# Side-chain choices for a nanobody against an MmcQ-like protein

The starting design is a nanobody that sits mainly against helices of its target, an MmcQ-like protein from Actinomycetota.

Starting nanobody: QVQLQESGGGLVQAGGSLRLSCATSTHNIKIFAMAWFRQAPGKEREFVAVLNRGGSRTDYANSVKNRFTISRDNAKNTVYLQMNSLKPEDTAVYYCAARLLFGGYGSEEDVINWGQGTQVTVSS

Target: MTRDLLVQICLEQPEAIEDFPFGEHVSVFKVGGKMFALLPFGSDVVSVTVKCDPGKAESLRQKYSAVRASNFHKKHWNRVFLDGSIPLKEIQEWIEDSYDLVVDNLPKTLRSRLQQEIRDLGD

Predicted complex (target, then binder):
Amino acid sequence: MTRDLLVQICLEQPEAIEDFPFGEHVSVFKVGGKMFALLPFGSDVVSVTVKCDPGKAESLRQKYSAVRASNFHKKHWNRVFLDGSIPLKEIQEWIEDSYDLVVDNLPKTLRSRLQQEIRDLGD
Amino acid sequence: QVQLQESGGGLVQAGGSLRLSCATSTHNIKIFAMAWFRQAPGKEREFVAVLNRGGSRTDYANSVKNRFTISRDNAKNTVYLQMNSLKPEDTAVYYCAARLLFGGYGSEEDVINWGQGTQVTVSS
């Protein structure tokens, strides 16, 4: 299932968790307590909403009809519809980009803790 | 701990080519942004190249742009640095680095772990 694959991609991000802060109808994936992806349930066309720098967000919306401004935050968040027009690899990279943007903006101490947790798991 | 092992260093004539490899047996390499740094005698370690987790994005130090290419083979759990048109000033110990983030690659702060290094020597 395409939705299940997106869930897997989100949870593969280091220290990502799934949460339901807005209720059972949407999965929210977080790192360090901050959202990096949203995945609704029950849609005919699966979509994922990801954070993106505003200039790139606008550029992607101009390039792809399946990329729309999010109702959540038009400047920094894009909703991406999996209608077959965008390769899954590209959507996966956008999820990674969102994760990276969120982690880059975390407090330095929390970011350092994430790095240590990853290093300790390899032990 | 993330155990990284570089290989492929050696002595090469100026203008020549060399391919460095970096592999790990302790982690799935695809969870990291992977980078190469180098340290010449008497200098501070400097950034060379970085590749994001997804493999679609790269960045390079200005001194190596258009000569060096970073790539990855996730099936072999390995990252590469293809070095072409080598110059004597490329002589250094080259280090593979696993990073959490693609960005901020000029800073060693985000490096989770380093390889032990491989020597590259470019003769004139």

Residues are numbered sequentially along each chain, without an antibody numbering scheme. The nanobody's CDR2 loop faces the target's acidic Glu93, Glu96, Asp97 and Asp100. CDR3 reaches across Val103, Arg111 and Gln115, while CDR1 lies by Ile118 and Gly122.

Every structure and effect here is a prediction, and no binding measurement is involved. Each variant is made from, and compared with, the best design so far, called the parent sequence.

## 1. Position 57

Nanobody Arg57, in CDR2, forms a salt bridge with target Asp97 but lies near the positive Lys56. What follows from changing arginine 57 to threonine?

The variant is less likely to bind, by the model, and has no reliable pose. The lost salt bridge probably outweighs any relief from repulsion.

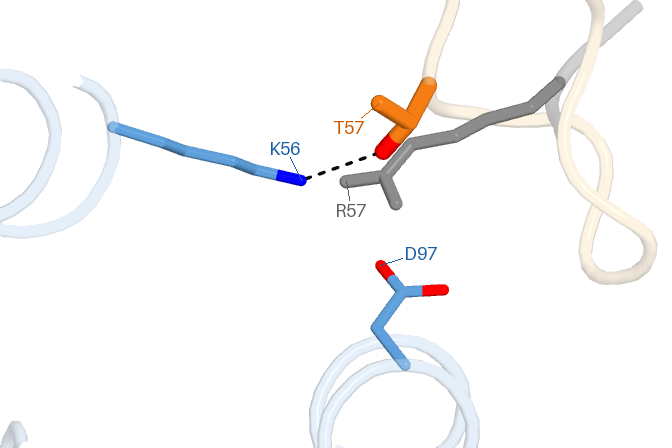
Arginine 57 to threonine near target Lys56 and Asp97, with the old side chain gray, the new one orange and target residues blue. These views use one predicted model apiece and draw its polar contacts as dashes; some don't hold up in repeat predictions, and the text doesn't count them.

## 2. Position 100

In CDR3, Leu100 rests against target Pro14 and Gln115. How does leucine 100 to tyrosine fare?

The substitution is computed to be unfavorable, and the nanobody's placement becomes uncertain. A rigid polar ring may fit here less well than a branched aliphatic group.

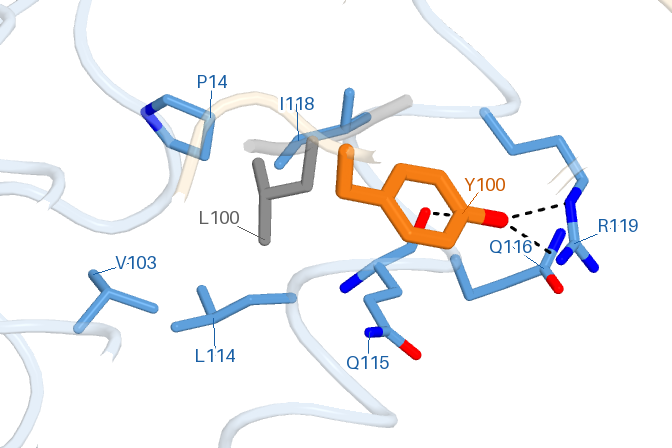
Leucine 100 to tyrosine near target Pro14, Val103, Leu114 and Gln115.

## 3. Position 53

CDR2's Arg53 forms salt bridges with target Glu96 and Asp100, hydrogen-bonds to Gln13 and Glu96, and packs against Pro14, Glu96 and Tyr99. What does arginine 53 to tyrosine do?

By the model, this variant is less likely to bind. No dependable pose emerges, plausibly because tyrosine offers packing but no charge for the acids.

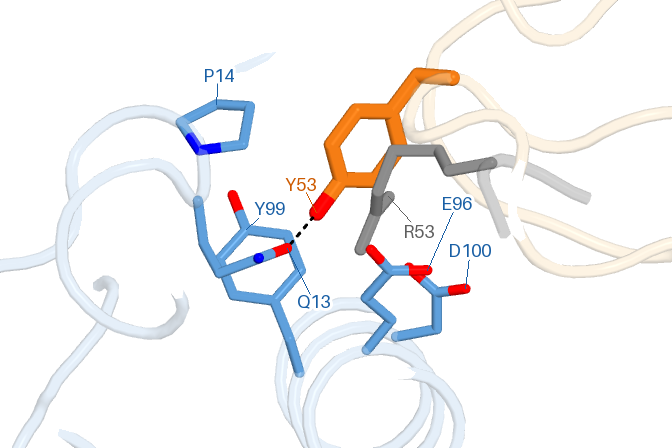
Arginine 53 to tyrosine among target Gln13, Pro14, Glu96, Tyr99 and Asp100.

## 4. Positions 54 and 56

In CDR2, the backbone of Gly54 hydrogen-bonds to target Glu96, while Ser56 touches and hydrogen-bonds to Glu93. What happens with glycine 54 to serine plus serine 56 to glutamine?

The pair is computed to be unfavorable, leaving the pose unresolved. Glutamine may be too long to keep serine's bond, though neither substitution is tested alone.

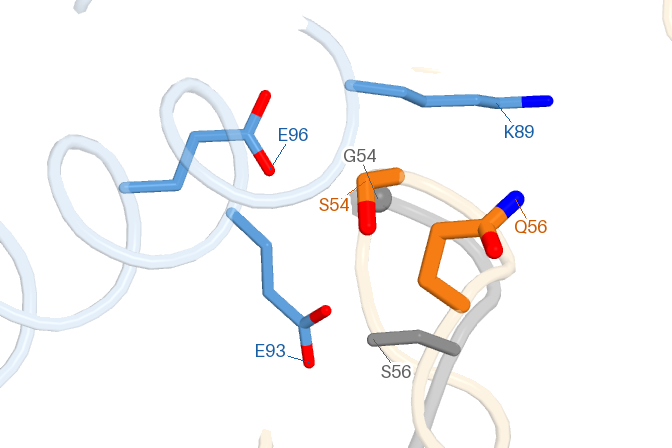
Glycine 54 to serine and serine 56 to glutamine near target Glu93 and Glu96.

## 5. Positions 54 and 110

CDR3's Asp110 makes a salt bridge with target Arg111 and a hydrogen bond with Gln115. What if aspartate 110 to asparagine accompanies glycine 54 to serine, beside target Glu96?

This variant is more likely to bind, by the model, and becomes the parent sequence. Ser54 keeps the backbone bond to Glu96 and adds another hydrogen bond, while Asn110 only grazes Gln115. The added bond may help, but credit cannot be divided. Serine is evidently tolerated, which casts suspicion on Gln56 in the previous variant.

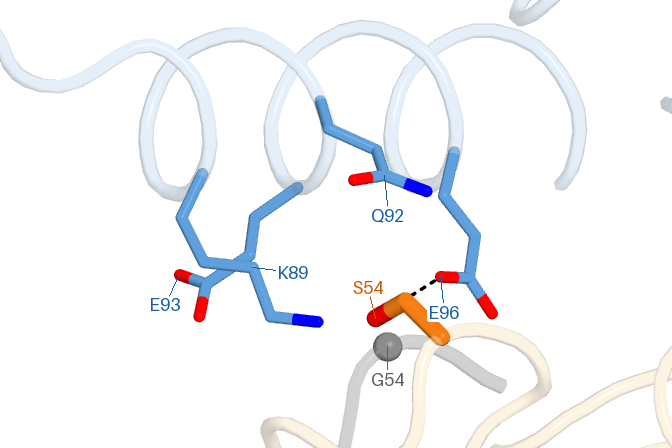
Glycine 54 to serine near target Glu93 and Glu96.

## 6. Positions 57 and 109

Nanobody Arg57 now pairs with both Glu93 and Asp97 of the target, and CDR3's Glu109 pairs with target Lys108. How do arginine 57 to asparagine and glutamate 109 to serine fare together?

They are computed to be strongly unfavorable, with no credible pose. Both remove salt bridges. The earlier threonine result suggests that losing Arg57 contributes.

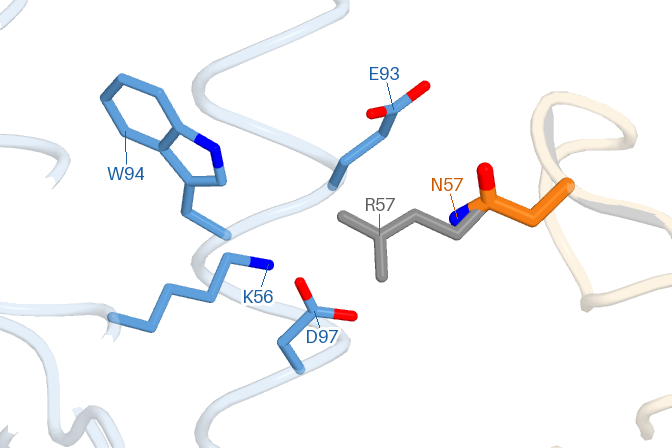
Arginine 57 to asparagine, laid onto the parent's pose, near target Lys56, Glu93 and Asp97.

## 7. Positions 53 and 112

Nanobody Arg53 bridges target Glu96 and Asp100. CDR3's Ile112 lies against target Gln115 and Arg119, with a backbone hydrogen bond to the latter. What comes of arginine 53 to asparagine with isoleucine 112 to lysine?

The model rates this variant much less likely to bind and cannot place it reliably. Asparagine gives up the salt bridges, and lysine brings positive charge toward Arg119. Either could be responsible.

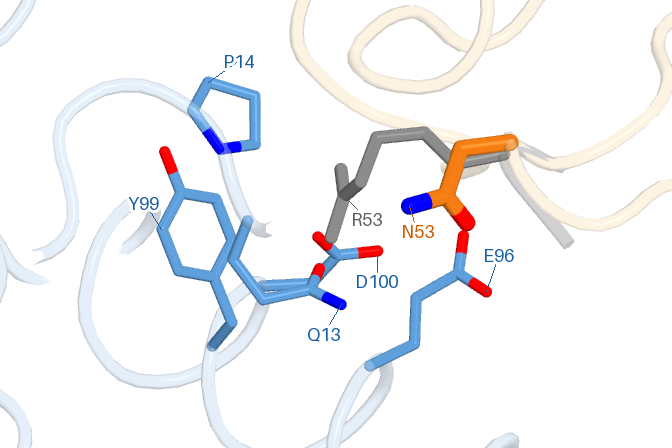
Arginine 53 to asparagine, laid onto the parent's pose, near target Gln13, Glu96 and Asp100.

## 8. Positions 52 and 57

CDR2's Asn52 touches and hydrogen-bonds to target Glu96, while Arg57 pairs with Glu93 and Asp97. What is the effect of asparagine 52 to aspartate with arginine 57 to glutamate?

The combination is computed to be highly unfavorable, and its pose is uncertain. Both substitutions put negative charge against an acidic surface, so repulsion is a likely cause.

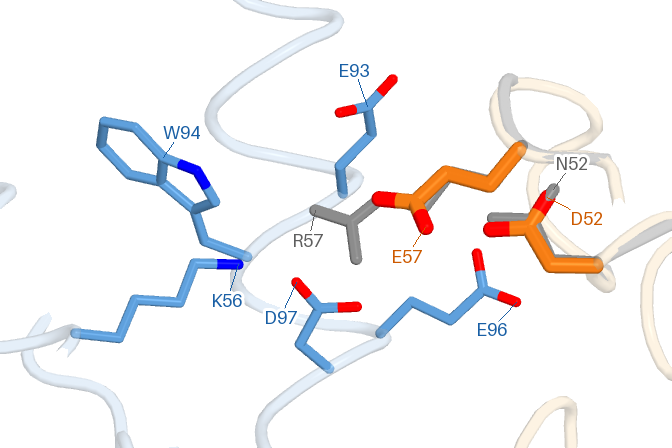
Asparagine 52 to aspartate and arginine 57 to glutamate, laid onto the parent's pose, near target Glu93, Glu96 and Asp97.

## 9. Positions 52 and 101

CDR3's Leu101 lies against target Asp100, Val103 and Asp104, and Asn52 bonds to target Glu96. How does asparagine 52 to leucine fare alongside leucine 101 to alanine?

By the model, the variant is far less likely to bind, and no trustworthy pose results. Leu52 cannot donate a side-chain hydrogen bond and Ala101 offers less surface, but their effects cannot be separated.

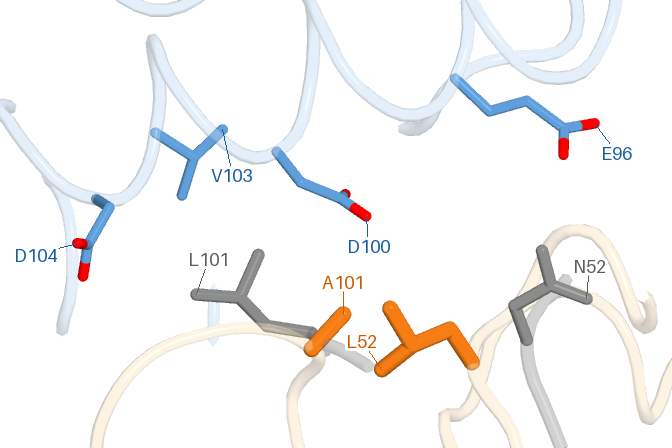
Asparagine 52 to leucine and leucine 101 to alanine near target Glu96, Asp100, Val103 and Asp104.

## 10. Position 101

What does leucine 101 to glycine do alone, at the nanobody's contact with target Asp100, Val103 and Asp104?

It is computed to be unfavorable. Gly101 only brushes the aspartates. Nanobody Ser54, Leu100 and Gly103 gain contacts, but Asn52 loses its packing against Glu96, and Arg53 loses its Pro14 contact and backbone bond to Glu96. Glycine seems to give up packing without supplying a side-chain interaction in return.

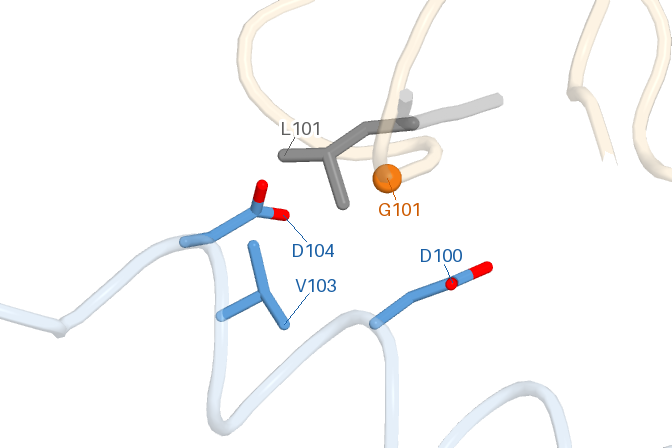
Leucine 101 to glycine near target Asp100, Val103 and Asp104.

## 11. Position 101

With Leu101 facing the same target Asp100, Val103 and Asp104, what about leucine 101 to serine?

The resulting nanobody is more likely to bind, by the model, and becomes the parent sequence. Ser101 packs against Asp100 and hydrogen-bonds to Asp104. Nanobody Asn110 also gains a bond to Asp104, and Glu109 a backbone bond to Gln115. A hydroxyl, which leucine, alanine and glycine lack, probably suits this acidic spot.

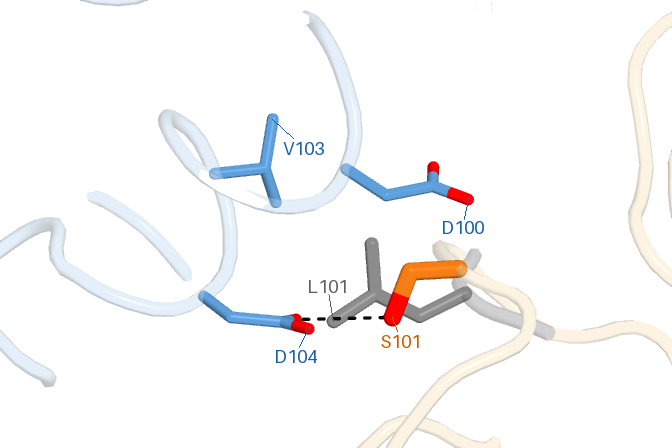
Leucine 101 to serine near target Asp100, Val103 and Asp104.

## 12. Position 109

Nanobody Glu109 now forms salt bridges with target Lys108 and Arg111, besides its backbone bond to Gln115. What follows from glutamate 109 to tyrosine?

This substitution is computed to be favorable and is carried forward. Tyr109 packs against Arg111 and keeps the backbone bond. The salt bridges disappear, as do hydrogen bonds from nanobody His27 to target Ile118 and from Asn110 to Asp104. An aromatic ring against arginine may be worth more than exposed charge pairs, and the serine tried earlier offers neither.

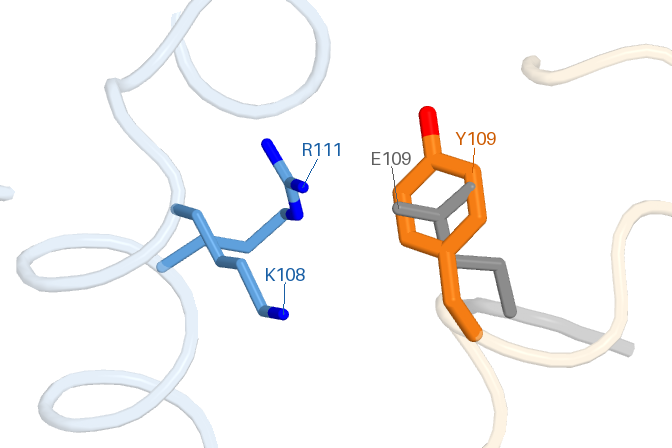
Glutamate 109 to tyrosine near target Lys108 and Arg111.

## 13. Position 110

Nanobody Asn110 makes only glancing contact with target Asp104, Arg111 and Gln115. How does asparagine 110 to tyrosine fare?

The variant is much less likely to bind, by the model, and lacks a convincing pose. Such light contacts do not explain the drop, though the ring may simply have too little room.

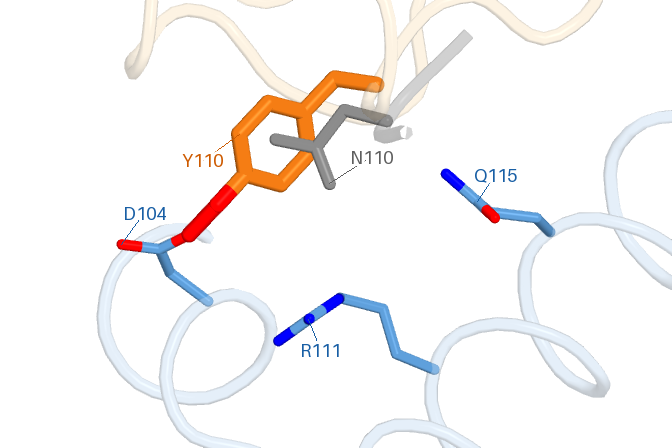
Asparagine 110 to tyrosine near target Asp104, Arg111 and Gln115.

## 14. Position 57

Nanobody Arg57 still pairs with target Glu93 and Asp97, close to Lys56. What does arginine 57 to aspartate do?

The change is computed to be very unfavorable, with no settled pose. Any attraction to Lys56 is probably outweighed by the acids. Every replacement tried here removes the positive charge, and every variant carrying one falls behind.

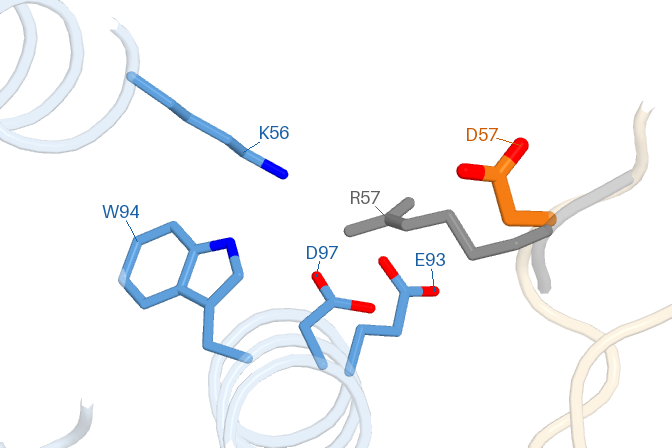
Arginine 57 to aspartate, laid onto the parent's pose, near target Lys56, Glu93 and Asp97.

## 15. Position 100

Nanobody Leu100 now nestles among target Val103, Arg111, Leu114 and Gln115. What results from leucine 100 to histidine?

By the model, this variant is far less likely to bind, and its placement is unreliable. Like tyrosine, histidine is flat and partly polar, which probably suits this largely nonpolar site poorly.

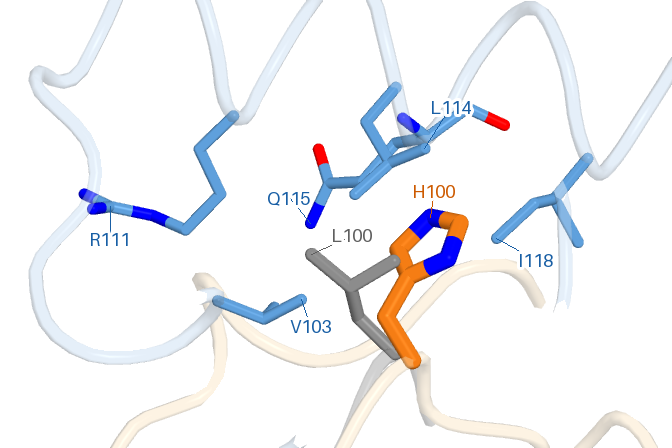
Leucine 100 to histidine, laid onto the parent's pose, near target Val103, Arg111, Leu114 and Gln115.

## What this target wants

The best design is variant 12, which carries glycine 54 to serine, leucine 101 to serine, glutamate 109 to tyrosine and aspartate 110 to asparagine. By the model, it is much more likely to bind than the start, and its interface is predicted with confidence.

Final nanobody: QVQLQESGGGLVQAGGSLRLSCATSTHNIKIFAMAWFRQAPGKEREFVAVLNRSGSRTDYANSVKNRFTISRDNAKNTVYLQMNSLKPEDTAVYYCAARLSFGGYGSEYNVINWGQGTQVTVSS

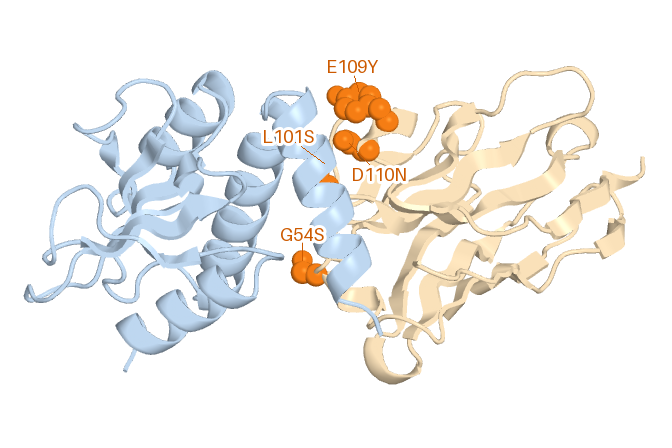
The final complex, with the target pale blue, the nanobody pale orange and side chains that differ from the start as orange spheres.

In CDR2, the predictions favor arginines at 53 and 57 against the target's Glu93, Glu96, Asp97 and Asp100. Small polar neighbors at 52, 54 and 56 also appear suitable, although these are only changed in pairs.

In CDR3, they favor aliphatic leucine at 100 against target Val103 and Leu114, a small hydrogen-bond donor at 101 for Asp104, and an aromatic ring at 109 against Arg111. Nanobody Phe32 and Ile112 retain nonpolar contacts with target Ile118, though their contributions are not isolated.

The predictions argue against losing either arginine, adding acids to CDR2, placing polar rings at 100, stripping 101 to glycine, or putting a bulky ring at 110.